Client: What surface of the target, a DUF1878 domain-containing protein from Paenibacillus, does my 71-residue minibinder cover?
The target sequence: MNKEIELLKYQIKLMKMVIGGDSYPYFMYLLDHEVTEDQTNLLNSLMISMNSRRRYLVDNREINDTTALISDNILNKLQNHGITVQELNVNSMPNYHEFCGYIDKIMNSDINPKYLLTAMHRQSMFSELCELLLKDS
The starting binder: GDRRLTREAARDFLQGILFFLFTGNADVAIAYIRERAAELVARAPDERSARRLERLAQRFIEIIERLKRLQ

Co-folded model of the target and the binder:
Amino acid sequence: MNKEIELLKYQIKLMKMVIGGDSYPYFMYLLDHEVTEDQTNLLNSLMISMNSRRRYLVDNREINDTTALISDNILNKLQNHGITVQELNVNSMPNYHEFCGYIDKIMNSDINPKYLLTAMHRQSMFSELCELLLKDS
Amino acid sequence: GDRRLTREAARDFLQGILFFLFTGNADVAIAYIRERAAELVARAPDERSARRLERLAQRFIEIIERLKRLQ
Repeated sequence: MNKEIELLKYQIKLMKMVIGGDSYPYFMYLLDHEVTEDQTNLLNSLMISMNSRRRYLVDNREINDTTALISDNILNKLQNHGITVQELNVNSMPNYHEFCGYIDKIMNSDINPKYLLTAMHRQSMFSELCELLLKDS
Repeated sequence: GDRRLTREAARDFLQGILFFLFTGNADVAIAYIRERAAELVARAPDERSARRLERLAQRFIEIIERLKRLQ
């Protein structure tokens, strides 16, 4: 059964060579660190929520529900990791310490929050939020 | 101006489709597109440009919905 795993590792290596890692650095970071599909969905949902919160506060708007676009299934999984809807809706700008806390709760221990944010920024995902969090780091 | 904003929107909404293909999660991909669309619409120079951005986002959402049904 090690042979199936070794074949998969080789196939992934071939795919990385074809893609060229510079085009999709966020996806490549996820691949290199064996981030799971579930972890990726949790991370992106947190980024969506934090970005919505950033946008409301930049516009001086009342924070309503930054999780409105996130499915109940994902919210339940976040709660199982100790991340609540209340903390996602706090009346304060997202910050790096908060982001590191989420990463500690949902991701592998080898994930570096700065490298992760840099990879997302290089792929133009959540750019304004990534800039905010990196500046605070 | 308007051309740069439209190019930015197309890139961002394409990222949503690539995210769906990578993870298989249509709901998260659609949420990404809608959040990004709201931000871009707020930056639109006029109502016509805002409506164009919303229609573009809806087109990409419809692609994801179609791809979801093929799974």

Consultant: A largely helical face with adjoining loops. The binder's first helix lies along the target's Tyr24, Phe27, Thr40, Asn44 and Gln123. Its second meets Met125, Phe126 and a charged patch of Arg54, Arg55 and Glu128. All structures and binding outcomes here come from computation, not measurement.

Client: The first candidate changes the binder's phenylalanine 19 to tyrosine, glutamate 35 to glutamine and arginine 36 to leucine.

Consultant: It is inferior to the start by the score, with no reliable pose. Glu35 and Arg36 form salt bridges with the target's Arg55 and Glu128, which neutral replacements cannot, but no single change can be blamed.

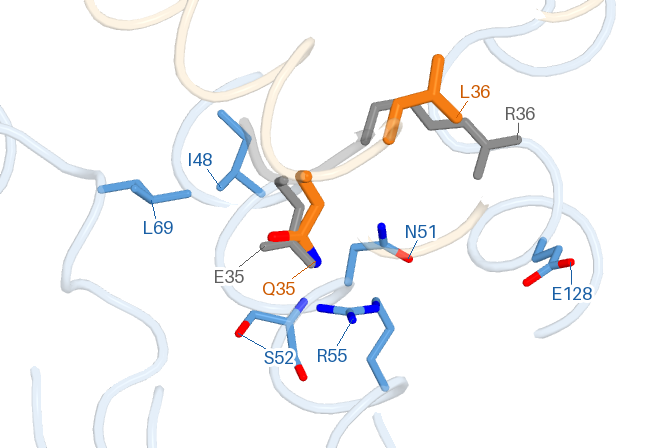
Glutamate 35 to glutamine and arginine 36 to leucine near the target's Arg55 and Glu128, with old side chains gray, new ones orange and target residues blue. The close-ups each come from a single predicted structure, whose polar contacts are dashed; the text follows the consensus of the predictions, so the two can differ.

Client: What about alanine 38 to glycine?

Consultant: Inferior by the score, and its placement is uncertain. Ala38 only grazes the target's Arg55, so glycine's flexibility may be loosening the second helix.

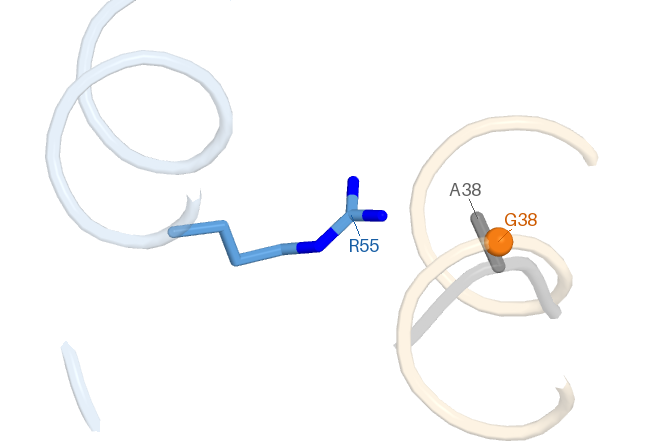
Alanine 38 to glycine beside the target's Arg55.

Client: Arginine 11 to glutamate, phenylalanine 19 to arginine and aspartate 27 to glutamate?

Consultant: The score makes this inferior, without a dependable pose. The originals meet the target's Ser124, Thr40 and Asn44, and, faintly, Ser71. Putting a charge where the Phe19 ring sits could be costly, though that change is not isolated.

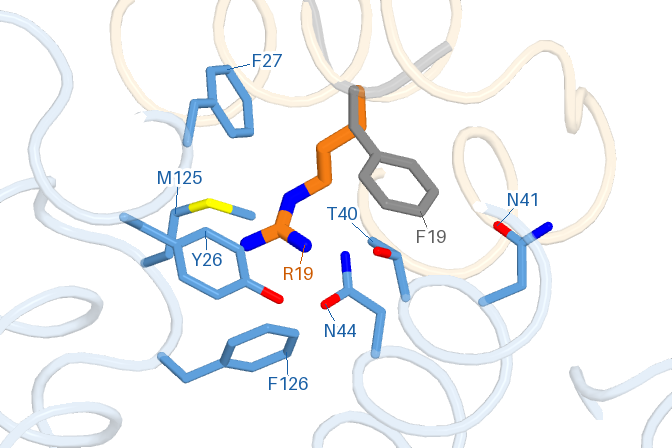
Phenylalanine 19 to arginine, overlaid on the earlier pose, near the target's Phe27, Thr40 and Asn44.

Client: And phenylalanine 19 to leucine alone?

Consultant: About level by the score, so the start remains the running best. Leucine could offer similar hydrophobic contact with the target's Thr40 and Asn44, but the pose is too uncertain to tell.

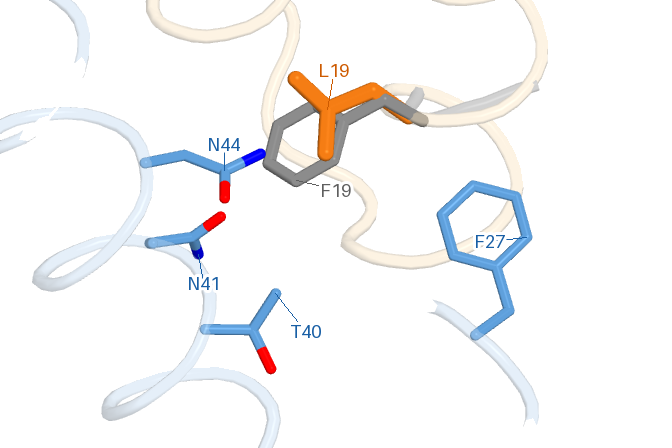
Phenylalanine 19 to leucine, overlaid on the earlier pose, beside the target's Thr40 and Asn44.

Client: Phenylalanine 22 to tyrosine?

Consultant: That is inferior by the score, and no clear binding arrangement emerges. Phe22 rests against the target's Phe27 and Leu30, a greasy patch that probably accommodates a hydroxyl poorly.

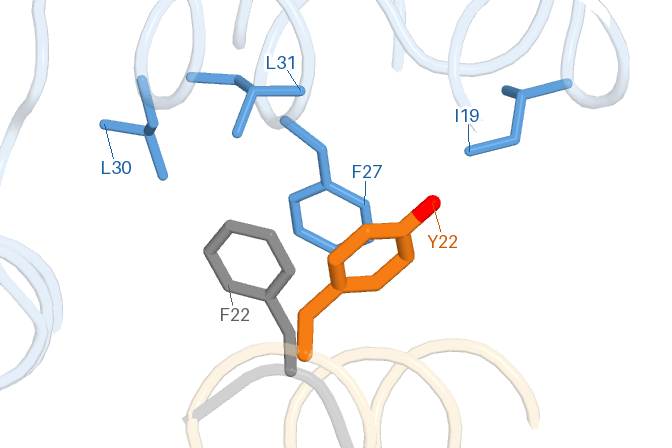
Phenylalanine 22 to tyrosine among the target's Phe27, Leu30 and Leu31.

Client: Next come alanine 38 to leucine and alanine 42 to arginine.

Consultant: This candidate is superior by the score and becomes the running best. The alanines hardly reach the target, whereas both new side chains lie against its Arg55. Arg42 also forms a salt bridge with the target's Asp59, despite approaching the positive Arg54. The longer reach plausibly helps, though the credit cannot be divided.

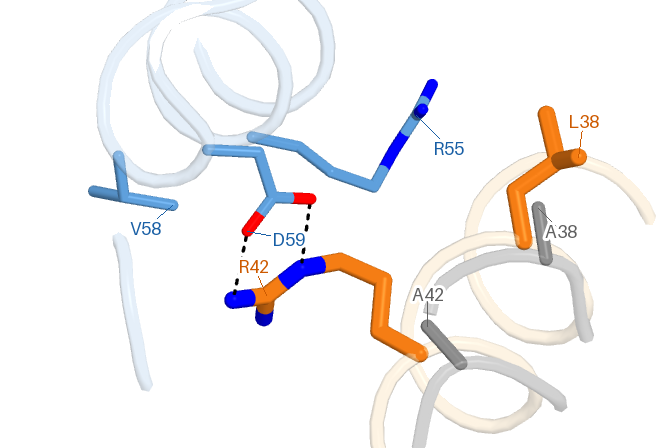
Alanine 38 to leucine and alanine 42 to arginine beside the target's Arg55, Val58 and Asp59.

Client: Asparagine 25 to serine, in the loop?

Consultant: By the score it is superior, and it is kept. Asn25 leans on the target's Asn41, while serine just brushes it. The contacts do not explain the gain.

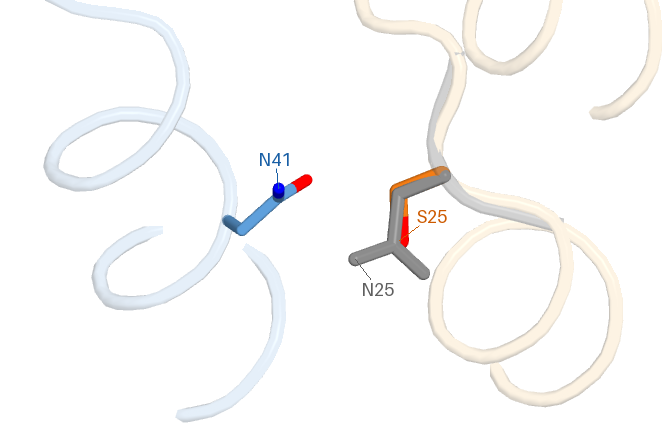
Asparagine 25 to serine next to the target's Asn41.

Client: Glutamine 15 to asparagine with arginine 36 to methionine?

Consultant: Superior by the score, so both carry forward. Asn15 keeps the hydrogen bond to the backbone of the target's Gln123 and the contact with Met125, though Gln15's other bond to Gln123 is missing here. Position 36 trades its salt bridge with the target's Glu128 for contact with Phe126, an aromatic partner suited to methionine. Either change could be responsible.

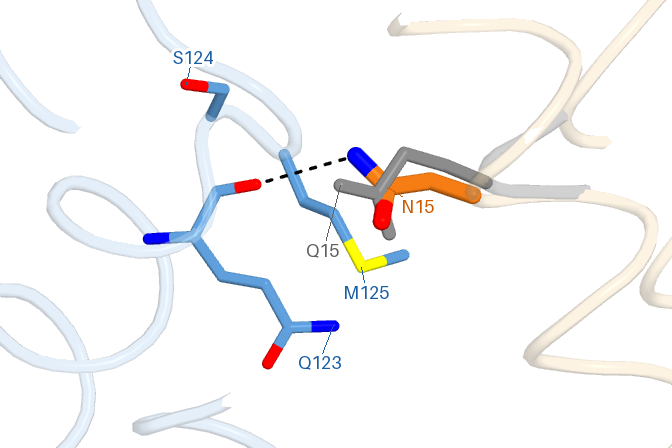
Glutamine 15 to asparagine beside the target's Gln123, Ser124 and Met125.

Client: How does glutamate 39 to aspartate fare?

Consultant: We have a new running best, superior by the score. The shorter acid retains the hydrogen bond to the target's Asn51 and the salt bridge with Arg54, and adds contact with Arg55. It comes near the target's negative Glu128, but the binder's Arg43 now pairs with that residue, and Met36 reaches the target's Asn51. The shorter chain seems to let this whole cluster fit better.

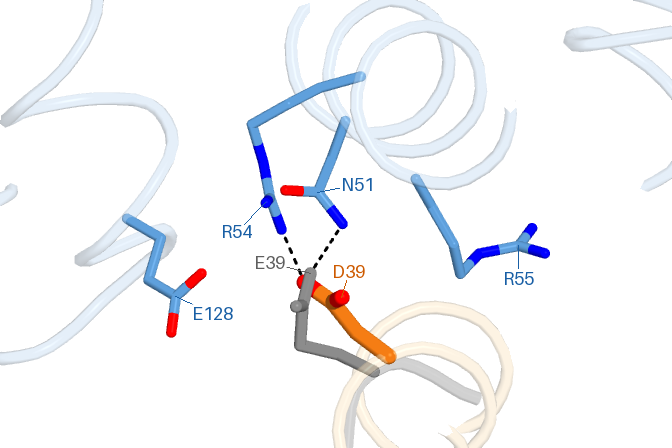
Glutamate 39 to aspartate among the target's Asn51, Arg54, Arg55 and Glu128.

Client: Arginine 11 to lysine, threonine 23 to asparagine and glutamate 35 to methionine?

Consultant: Far inferior by the score, with no trustworthy pose. Arg11 hydrogen-bonds to the target's Ser124, and Thr23 touches Thr40. Glu35 bonds to the target's Asn51 and Ser52 backbone and pairs with Arg55. Methionine cannot supply that polar network, making it a likely but unproven culprit.

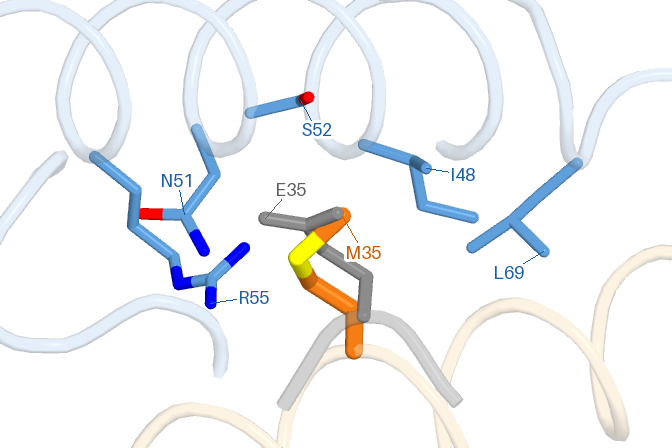
Glutamate 35 to methionine near the target's Asn51, Ser52 and Arg55.

Client: Aspartate 12 to alanine with phenylalanine 22 to isoleucine?

Consultant: The score puts this pair down as far inferior. Position 12 skims the target's Ser124 either way. Ile22 keeps the target's Phe27 but loses Leu30 and Leu31. Elsewhere some contacts form, while Arg43's bridge to the target's Glu128 and Met36's contact with Asn51 disappear. Which change drives the drop is unclear.

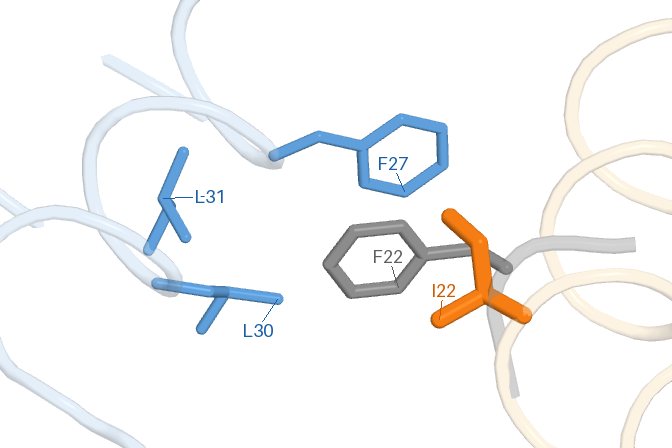
Phenylalanine 22 to isoleucine by the target's Phe27, Leu30 and Leu31.

Client: Asparagine 15 to glutamine, phenylalanine 19 to leucine and arginine 42 to proline?

Consultant: Also far inferior by the score. Gln15 matches Asn15, which now makes both bonds to the target's Gln123, and Leu19 keeps Asn44 but loses Thr40. Pro42 gives up the target's Arg55 and Asp59, and Arg43's bridge goes too. Proline disrupts helices, so it is my main suspect, particularly as leucine alone is roughly neutral in the starting design.

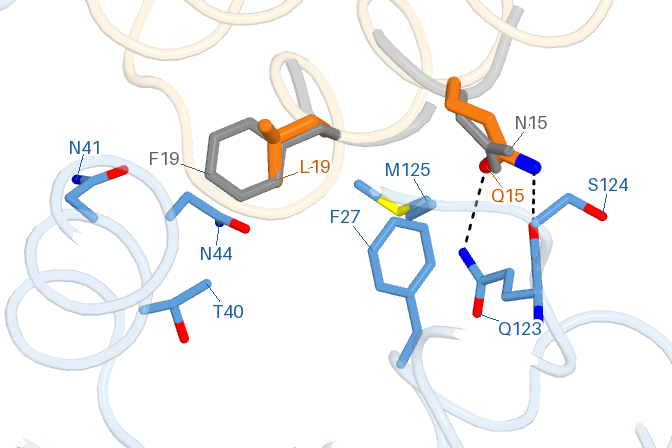
Asparagine 15 to glutamine and phenylalanine 19 to leucine near the target's Gln123, Thr40 and Asn44.

Client: Arginine 43 to lysine?

Consultant: Essentially tied by the score, so the running best stands. Both form the salt bridge with the target's Glu128, suggesting that either positive side chain serves.

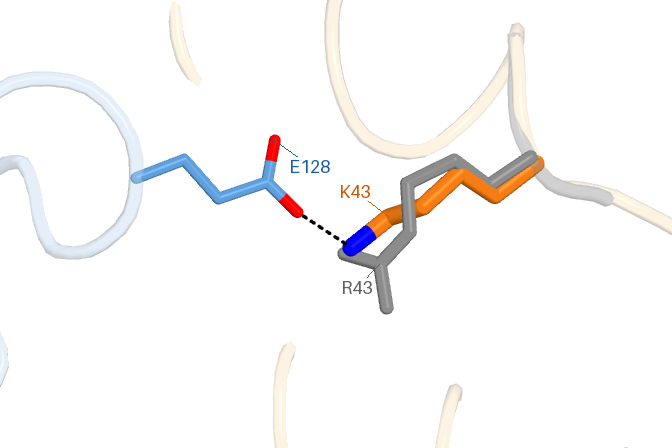
Arginine 43 to lysine opposite the target's Glu128.

Client: Arginine 11 to histidine, threonine 23 to valine and serine 25 to glycine?

Consultant: These prove far inferior by the score, and the binder cannot be placed with confidence. Histidine may be too short for Arg11's bond to the target's Ser124, valine removes a hydroxyl beside Thr40, and glycine may slacken the loop near Asn41. Their effects cannot be separated.

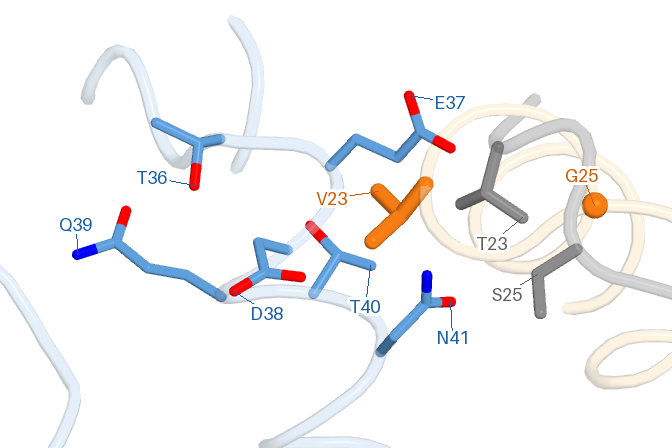
Threonine 23 to valine and serine 25 to glycine, overlaid on the earlier pose, near the target's Glu37, Thr40 and Asn41.

Client: Phenylalanine 22 to isoleucine, arginine 43 to lysine and isoleucine 63 to glutamate?

Consultant: Together they are superior by the score, and all three enter the running best. Ile22 again touches only the target's Phe27, Lys43 holds the bridge to Glu128, and position 63, on the third helix, has no lasting target contact. The binder's Phe19 gains the target's Asn41, and its Glu8 no longer crowds Glu128. Both of those shifts also accompany Ile22 in the far inferior pair with Ala12, so the contacts leave this gain unexplained.

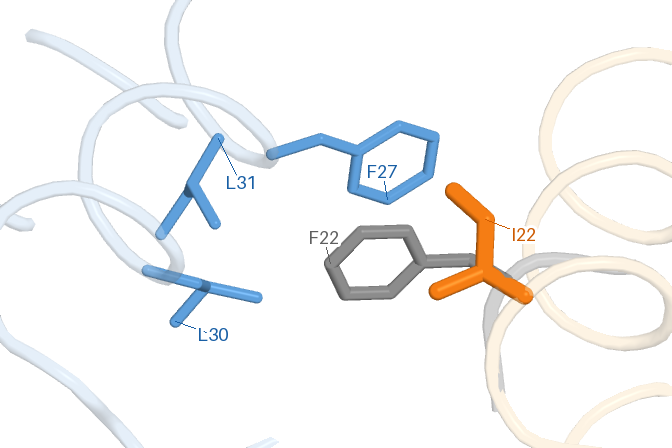
Phenylalanine 22 to isoleucine alongside the target's Phe27, Leu30 and Leu31.

Client: Phenylalanine 19 to leucine, aspartate 27 to glutamate and serine 49 to threonine?

Consultant: The score is about unchanged, and they are not adopted. Leu19 keeps the target's Asn44 but loses Thr40 and Asn41. The longer Glu27 turns a glancing contact with the target's Ser71 into a hydrogen bond, and Thr23 gains one to Asn41. Position 49 stays out of the interface. Gains and losses may cancel.

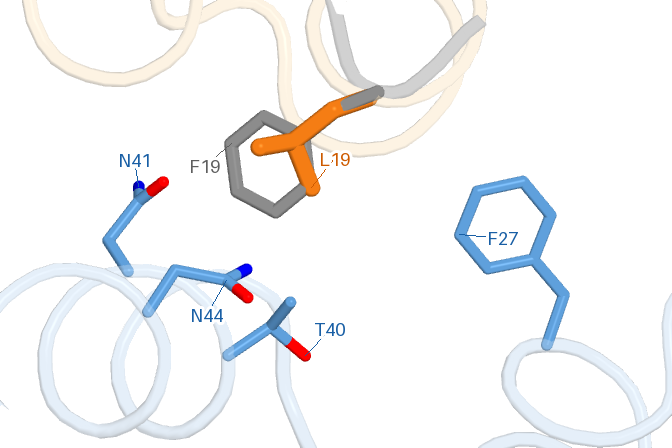
Phenylalanine 19 to leucine near the target's Thr40, Asn41 and Asn44.

Client: Which design is best overall?

Consultant: The candidate that brings in Ile22, Lys43 and Glu63, on top of Asn15, Ser25, Met36, Leu38, Asp39 and Arg42. It is far superior to the start by the score, with a confidently predicted interface.
Its sequence: GDRRLTREAARDFLNGILFFLITGSADVAIAYIREMALDLVRKAPDERSARRLERLAQRFIEEIERLKRLQ

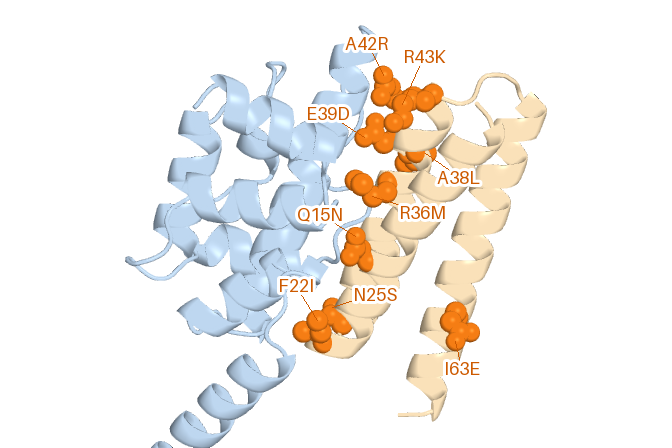
The final complex, with the target pale blue, the binder pale orange and side chains that differ from the start as orange spheres.

Client: So what does this target want from a binder?

Consultant: On the binder's second helix, the predictions favor acids at 35 and 39, the shorter aspartate at 39, facing the target's Asn51, Arg54 and Arg55. Positive side chains at 42 and 43 meet its Asp59 and Glu128. Tyr32 and Met36 cover the target's Phe126, and Leu38 lies along its Arg55.

On the first helix, they favor hydrophobic residues at 18, 19 and 22, against the target's Tyr24, Phe27 and Asn44, with leucine tolerated at 19. An amide at 15 bonds to the target's Gln123 and arginine at 11 to its Ser124. Serine suits the binder's loop at 25.

They argue against tyrosine at 22 and glycine at 38. Proline at 42, a charge at 19, and replacing Arg11, Thr23 or Glu35 also look risky, although those appear only in combination with other changes.